# Designing a minibinder for a HEAT repeat protein from Bacteroidota

Target sequence: MCIDKVLSDIIAIKNGFQHILDGADGILSTYSKEQCFEFALELFKHEAYQARMLATTVLGRLATTNDDALYFLKEQVSTDENWRVQEMLAKAFDEVCKRRGYEMSLSLIEEWINDDNRM

Starting binder: NEIDYDKLFERIFELIEKVIKKGFESDKARMFAIILFGIFASLYSDISDSSSSERAREIFDELKEIFLEMRKKSEFPPNKAFENRANSILEKIS

Folding the sequences together gives this model.
């Protein structure tokens, strides 16, 4: 599977998100977790909101076990102005909570809130 | 293991209050509140048949009032992404 092919296919579609989910599944099933993380970071630099939605979806699935992916969702994706990207972020956090457990997830968020005080 | 839903809902409420007391001065603070509402909605959907859902409903009603008050005062950024996300959470909880 070629990332550029996935990207060009999803950018051609102006509405919906199923194609984004399918693209993310393809990437995650083809590449190592480490490669997927690097691809997602690069995809999130893209001007097209579909590319950033794809990145967010990939990061959300990695974030169930990868703290760097979770941190990127919190720090970078959370500030994205595009409403479709924000909807994908909400889906990603829903998945993280279900996989990591609510108690651990809330403790992490509390840490983030407290750390934000120092800024 | 058994989940203490009432304790988790109370904790979510406390965290949202903490974010509100900081003021919504940054996009991150607003997103913390939205994330916490999302976690609330997910947790609420998990308990659909327990007595904890009555307490969860009470907490939800309190959080809903806080959320609507923030919108009225324009304390959320006036962009479509935040509004859509908040409405999606409210629909999921309703």
């Amino acid at each position: 599977m070629c990332i550029d092919k996935v990207l060009s296919d999803i950018i051609a579609i102006k509405n919906g998100f199923q194609h984004i989910l399918d693209g993310a599944d393809g990437i995650l099933s083809t590449y190592s977790k480490e490669q997927c993380f690097e691809f997602a970071l690069e995809l999130f630099k893209h001007e097209a909101y579909q590319a950033r939605m794809l990145a967010t979806t990939v990061l959300g699935r990695l974030a169930t076990t990868n703290d760097d992916a979770l941190y990127f969702l919190k720090e970078q994706v959370s500030t994205d102005e595009n409403w479709r990207v924000q909807e994908m972020l909400a889906k990603a956090f829903d998945e993280v909570c279900k996989r990591r457990g609510y108690e651990m997830s809330l403790s992490l968020i509390e840490e983030w809130i407290n750390d934000d005080n120092r800024m | 293991n058994e989940i203490d839903y009432d304790k988790l809902f109370e904790r979510i409420f406390e965290l949202i209050e903490k974010v509100i007391k900081k003021g919504f001065e940054s996009d991150k603070a607003r997103m913390f509140a939205i994330i916490l509402f999302g976690i609330f909605a997910s947790l609420y959907s998990d308990i659909s048949d327990s007595s904890s859902s009555e307490r969860a409903r009470e907490i939800f009603d309190e959080l809903k009032e806080i959320f609507l008050e923030m919108r009225k005062k324009s304390e959320f950024p006036p962009n479509k992404a935040f509004e859509n996300r908040a409405n999606s959470i409210l629909e999921k909880i309703s």

Every structure and outcome here is a computed prediction, with no binding measurements behind it.

## Binder helices 1, 2 and 4

The first mutant combines K18H, M31T and K80I. Binder Lys18 (helix 1) meets target Glu110, Ile113 and Asn114, while Met31 (helix 2) rests on target Ser78 and Lys80 (helix 4) on target Trp83. What is the net effect relative to the parent, the best design so far?

A predicted loss in binding. The mutant finds no reliable placement, so contacts cannot tell us which change is responsible.

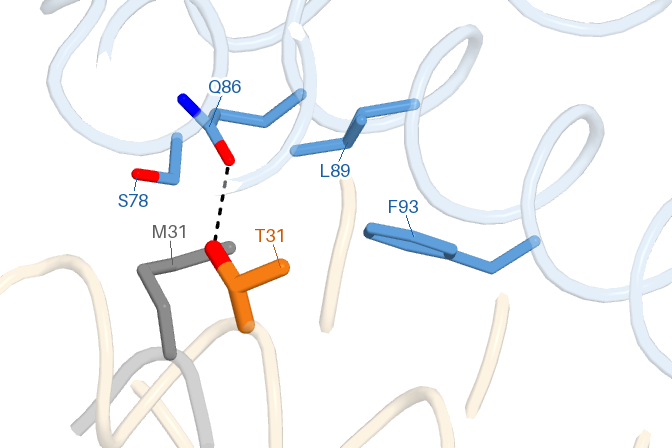
M31T beside target Ser78, Gln86, Leu89 and Phe93, with the old side chain gray, the new one orange and target residues blue. In every panel, a dashed line is a polar contact in that particular model; a bond that most other predictions lack is treated as absent in the text.

K18I replaces the binder lysine that forms a salt bridge with target Glu110, and R85T shortens a helix 4 arginine that grazes target Ala90. Would these count as affinity-maturing changes?

Yes, predicted affinity improves, and this becomes the parent. Ile18 only brushes target Ile113 and Thr85 has no stable contact, but binder Ser26 gains a hydrogen bond to target Asp116 and Met31 reaches target Leu89. The benefit may be indirect, and neither change can be credited alone.

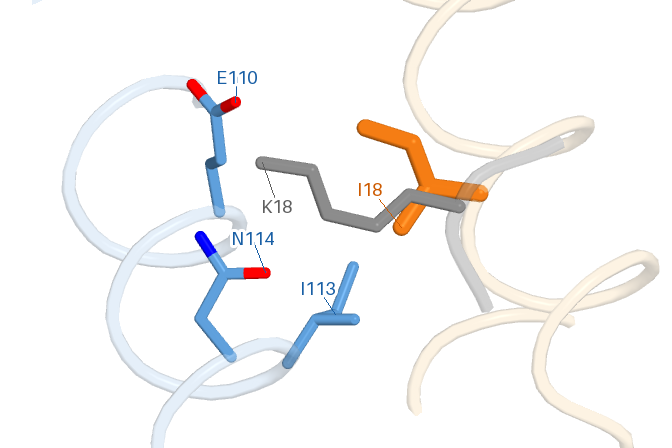
K18I with target Glu110, Ile113 and Asn114.

G38S adds a side chain at a helix 2 glycine with no lasting target contact. If built, would this mutant beat the parent?

Probably not; it is predicted to fall short. Ser38 grazes target Ala90, and binder Lys22 loses target Asn117. There may be little room here for even a small polar group.

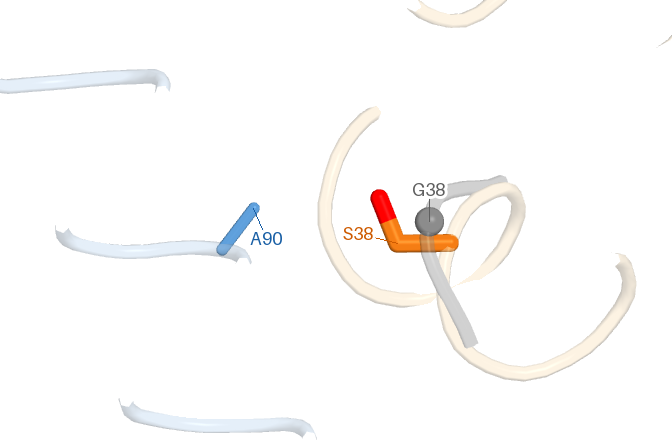
G38S near target Ala90.

L43M alters a helix 2 leucine lying against target Tyr102, and T85Y enlarges a binder threonine with no stable contact. Is this mutant worse at binding?

Yes, far worse in the prediction. Met43 keeps Tyr102 and Tyr85 meets target Glu87 and Ala90, but binder Asn79 and Lys80 lose target Gln86 and Trp83. The bulky ring may displace its neighbours, though the methionine could also contribute.

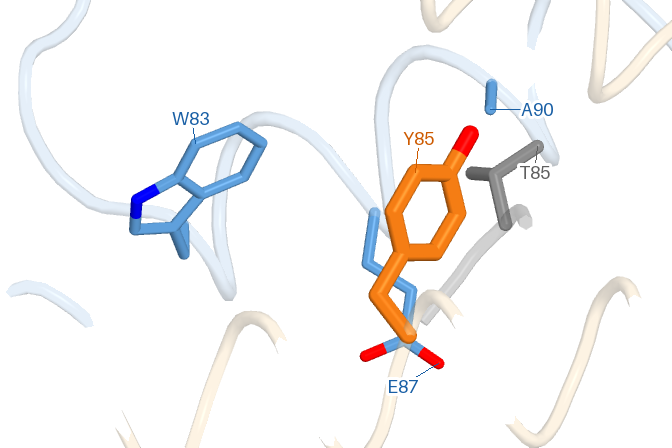
T85Y with target Trp83, Glu87 and Ala90, the old binder laid onto the new pose.

I18K restores lysine where binder Ile18 brushes target Ile113. With it come A29S and R30Q in helix 2, where Ala29 skims target Asp116 and Arg30 has no steady partner. Is it correct to say this mutant outperforms the parent?

No, predicted binding is on par, and the parent stays. Lys18 contacts Ile113 and hydrogen-bonds to target Asn114, Ser29 and Gln30 find no partners, and binder Ser26 loses Asp116. Gains and losses may cancel.

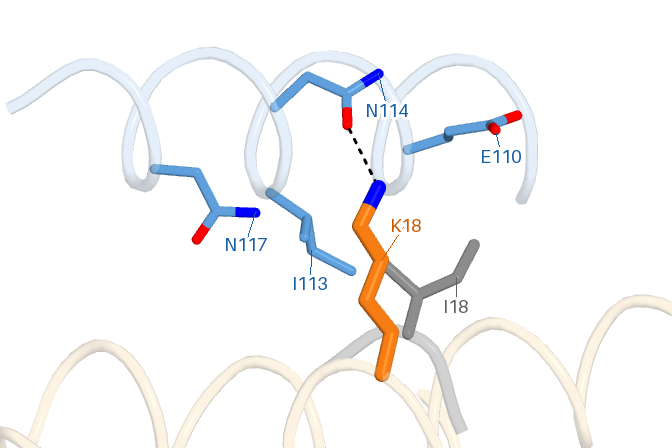
I18K with target Glu110, Ile113, Asn114 and Asn117.

## The rim near target Tyr102 and Glu81

Next come K7R, L8M and K80A. In helix 1, binder Lys7 grazes target Glu103 and Leu8 lies on target Tyr102 and Glu103; binder Lys80 covers target Trp83. Judge this mutant: does binding drop?

Yes, predicted binding drops. Arg7 gains a salt bridge to Glu103 and Met8 keeps the leucine's partners, but Ala80 hardly reaches Trp83, and binder Lys22 and Ser26 lose contacts. The new salt bridge apparently cannot offset the losses.

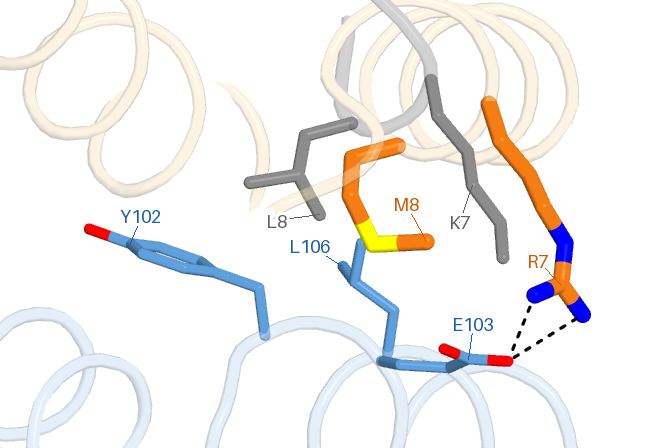
L8M and K7R with target Tyr102, Glu103 and Leu106.

D27N neutralizes a helix 2 aspartate near the like-charged target Glu81, while L43M again replaces the binder leucine on target Tyr102. What is the net effect on binding?

A predicted net loss. Asn27 brushes Glu81 and Met43 stays on Tyr102, but binder Ile39 loses that ring amid other contact shifts. Removing repulsion ought to help, which casts suspicion on the flexible methionine without isolating it.

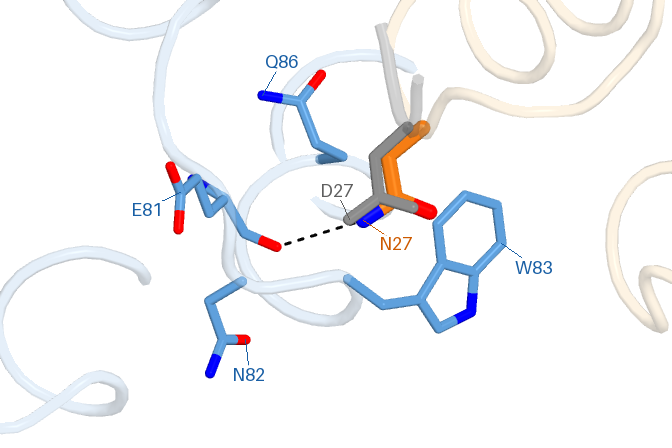
D27N with target Glu81, Asn82, Trp83 and Gln86, the old binder laid onto the new pose.

## The hydrophobic centre and its surroundings

I34V and I35V each trim a carbon from helix 2. Binder Ile34 skims target Gln86 and Ala90, while Ile35 sits against target Leu89 and Phe93. Would this pair mature affinity?

No, it erodes predicted affinity. Both valines keep those partners and Val35 adds Ala90, but binder Ala81 loses Gln86. The smaller side chains may fill the space less snugly.

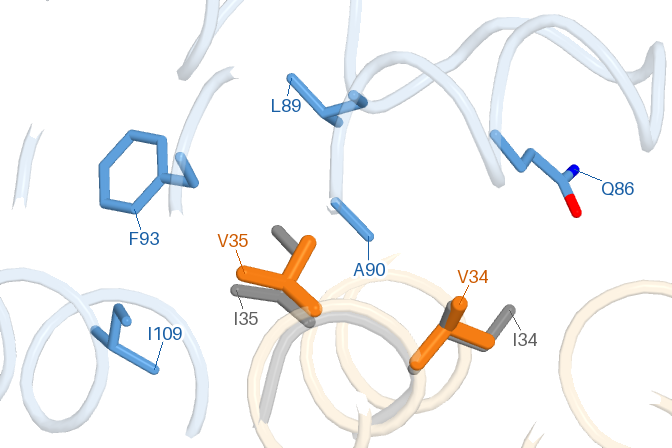
I35V and I34V with target Gln86, Leu89, Ala90, Phe93 and Ile109.

Consider L15W, S26D and N84G. Binder Leu15 (helix 1) lies against target Leu106 and Glu110, loop residue Ser26 hydrogen-bonds to target Asp116, and Asn84 (helix 4) to target Glu87. Would this mutant beat the parent?

Probably not; it is predicted to fall far short, with no dependable binding pose. Tryptophan could crowd the interface, aspartate could repel Asp116, and glycine gives up a hydrogen-bonding side chain. Their effects cannot be separated.

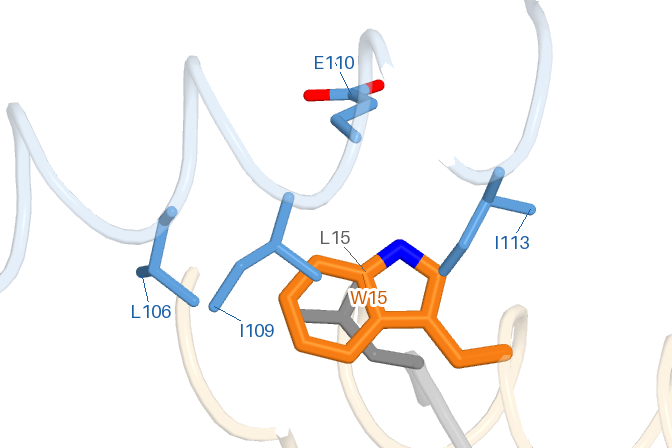
L15W with target Leu106, Ile109, Glu110 and Ile113.

L8A, E25A and F32V all shrink binder side chains. Leu8 touches target Tyr102 and Glu103, loop residue Glu25 has no stable partner, and Phe32 (helix 2) rests on target Trp112 and Ile113. Is this mutant worse at binding?

No, it is predicted to be better and becomes the parent. Ala8 keeps Tyr102, Ala25 stays free, and Val32 keeps both partners. Binder Ile35 now reaches Trp112, Lys22 lies on Ile113, and Asp46 pairs with target Lys98. Less bulk may let the helices settle closer, though no change is tested alone.

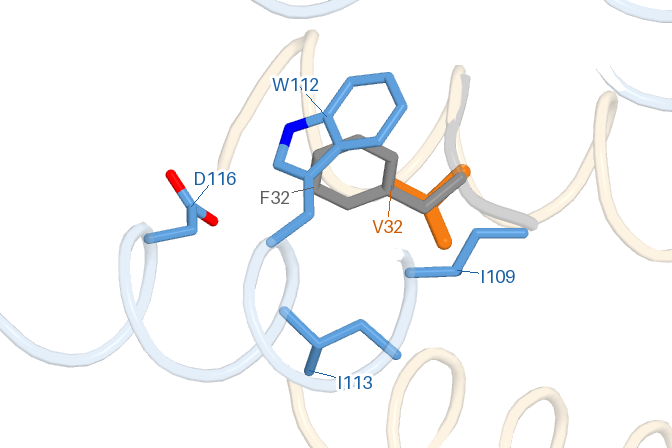
F32V with target Ile109, Trp112, Ile113 and Asp116.

I35V and L43M return, joined by A86S. Binder Ile35 now touches target Leu89, Ala90, Phe93 and Trp112, Leu43 touches target Tyr102, and Ala86 (helix 4) has no steady contact. Can we say this mutant outperforms the parent?

No, it underperforms badly in the prediction. Val35 keeps only Phe93 and picks up target Ile109, Met43 stays on Tyr102, and Ser86 remains free. Binder Ser42 and Asp46 both lose target Lys98. An underfilled centre is plausible, but L43M also keeps appearing in losing mutants.

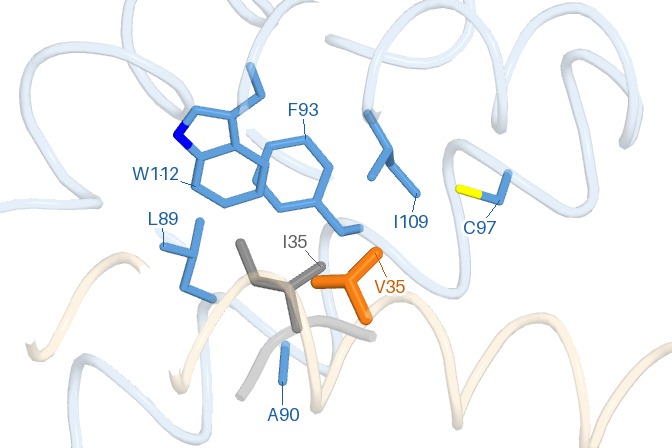
I35V with target Leu89, Ala90, Phe93, Cys97, Ile109 and Trp112.

D27N and A29S in helix 2 join K92A in helix 4. None of these binder positions holds a lasting target contact in the parent. Does binding drop?

No, predicted binding climbs, and all three changes carry forward. Asn27 just reaches target Glu81, while Ser29 and Ala92 have no stable partners. Less negative charge near Glu81 may help, but D27N also appeared in a losing mutant, and the contacts leave the gain largely unexplained.

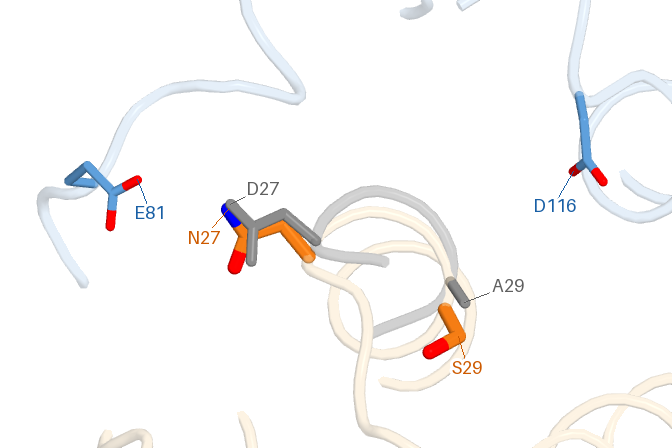
A29S and D27N with target Glu81 and Asp116.

I35Q puts an amide where binder Ile35 meets target Leu89, Ala90, Phe93 and Trp112. N79L replaces a binder loop asparagine that hydrogen-bonds to target Gln86. What is the net effect?

A large predicted loss, with no trustworthy pose. Both changes plausibly mismatch their surroundings: a polar group enters a greasy patch, and a hydrocarbon replaces a hydrogen-bond partner.

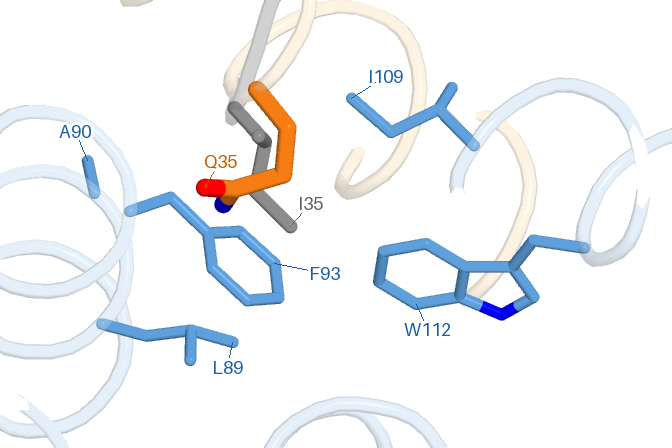
I35Q with target Leu89, Ala90, Phe93, Ile109 and Trp112.

I3P alters a binder loop residue resting on target Tyr102, and L36H a helix 2 leucine against target Ile109. Are these affinity-maturing changes?

No, predicted affinity erodes sharply, and the binder's placement becomes uncertain. Histidine is probably too polar for this hydrophobic spot, although proline could also disturb the loop.

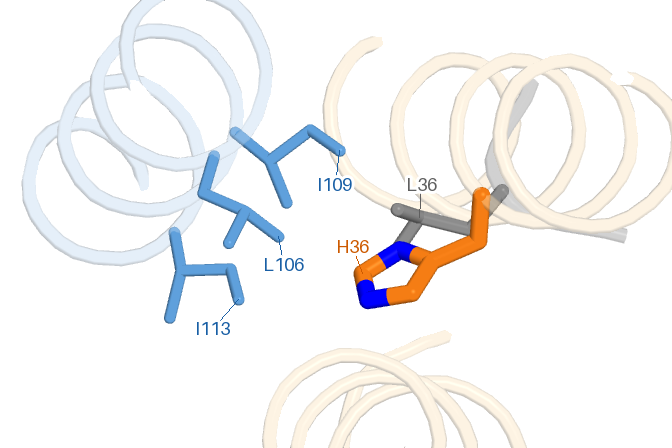
L36H with target Leu106, Ile109 and Ile113.

## The flanks of binder helices 1 and 2

Take R11K, K22R and K28Y together. In helix 1, binder Arg11 touches target Leu106 and pairs with Glu110, and Lys22 lies on target Ile113. Lys28 (helix 2) rests on target Trp112 and Met119. Would this mutant beat the parent?

Probably not; it is predicted to trail by a wide margin. Lys11 keeps its partners, Arg22 gains a salt bridge to target Asp116, and Tyr28 spreads over target Ser78, Trp112, Arg118 and Met119. However, binder Ile39 loses target Phe93 and Asp94, and Ala8 loses target Tyr102. Extra bulk at one end may pry the other end away.

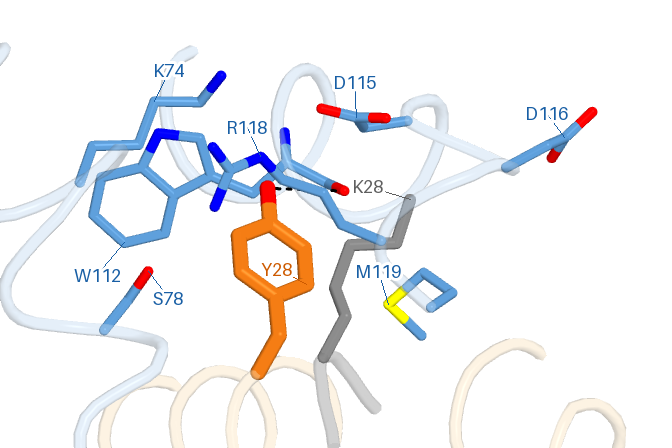
K28Y with target Lys74, Ser78, Trp112, Asp115, Asp116, Arg118 and Met119.

I18K now comes alone, replacing the helix 1 isoleucine that brushes target Ile113. Is this mutant worse at binding?

No, it is predicted to be better and becomes the parent. Lys18 lays its chain on Ile113 and forms a salt bridge with target Glu110, which probably outweighs binder Glu14 drawing near that same acid. The earlier even result lacked this salt bridge and involved other changes, and the earlier gain with K18I may have owed more to R85T.

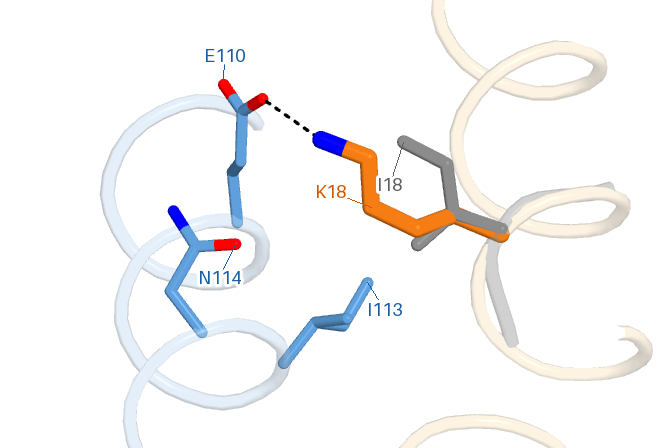
I18K with target Glu110, Ile113 and Asn114.

I34A cuts back the binder isoleucine that skims target Gln86 and Ala90. Is it fair to say this mutant outperforms the parent?

No, it is predicted to underperform. Ala34 has no stable contact, and binder Ala81 loses target Trp83. As the I34V mutant also suggests, isoleucine here may support the neighbouring binder structure despite touching the target so lightly.

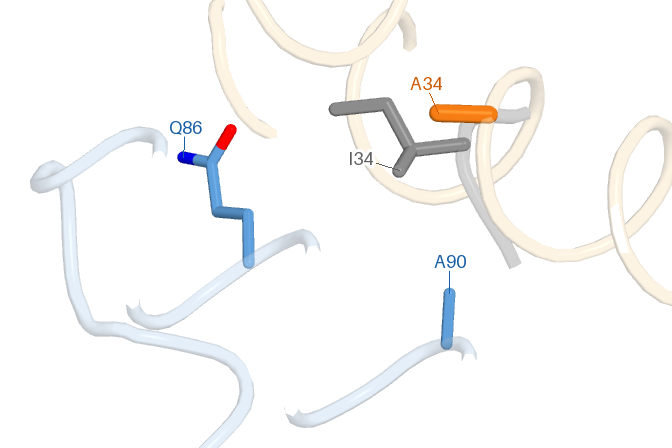
I34A near target Gln86 and Ala90.

G38S and S42L both enlarge helix 2 residues. Binder Gly38 has no steady contact, while Ser42 hydrogen-bonds to target Asp94 and Lys98. Judge this mutant: does binding drop?

Yes, predicted binding drops steeply. Ser38 grazes target Ala90, and Leu42 only skims Asp94 and target Tyr102. G38S was already unfavorable alone, and losing Ser42's hydrogen bonds probably adds to the cost.

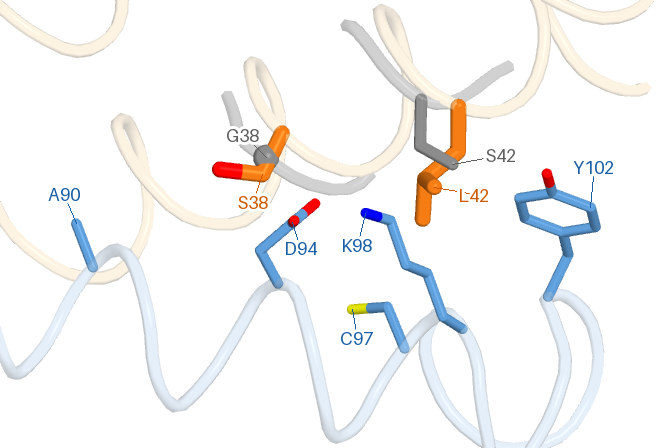
S42L and G38S with target Ala90, Asp94, Cys97, Lys98 and Tyr102, the old binder laid onto the new pose.

## What this target wants from a binder

The best design overall is the mutant with I18K restored on its own. It has a confidently modelled interface and is predicted to bind far better than the start, from which it differs by L8A, E25A, D27N, A29S, F32V, R85T and K92A.

Final binder: NEIDYDKAFERIFELIEKVIKKGFASNKSRMVAIILFGIFASLYSDISDSSSSERAREIFDELKEIFLEMRKKSEFPPNKAFENTANSILEAIS

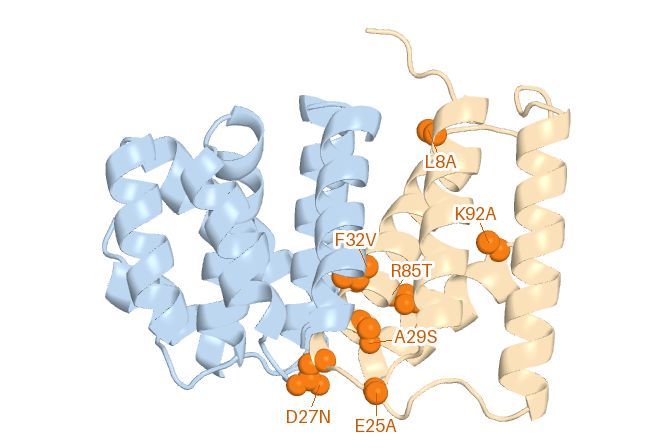
The whole final complex, with the target pale blue, the binder pale orange and side chains that differ from the start as orange spheres.

The predictions favor a closely fitted hydrophobic centre. Binder Met31, Val32, Ile35, Leu36 and Ile39 cover target Leu89, Phe93, Ile109, Trp112 and Ile113. Binder Ile12, Leu15 and Val19 extend that surface over target Leu106 and Ile113, while Ile3, Ala8 and Leu43 gather around target Tyr102.

At the edges, the predictions favor matched polar partners: binder Arg11 and Lys18 for target Glu110, Ser42 for target Asp94 and Lys98, Asp46 for target Lys98, and Asn79 and Asn84 for target Gln86 and Glu87. Binder Lys80 offers a long chain to target Trp83.

The clearest preferences, from changes tested alone, are for binder Lys18 over isoleucine, Ile34 over alanine and Gly38 over serine. Combined changes argue more tentatively against polar residues at binder positions 35 and 36, valine at 35, methionine at 43, leucine at 42, and large rings at 15, 28 and 85. New contacts at the rim seem worthwhile only when the rest of the interface stays seated.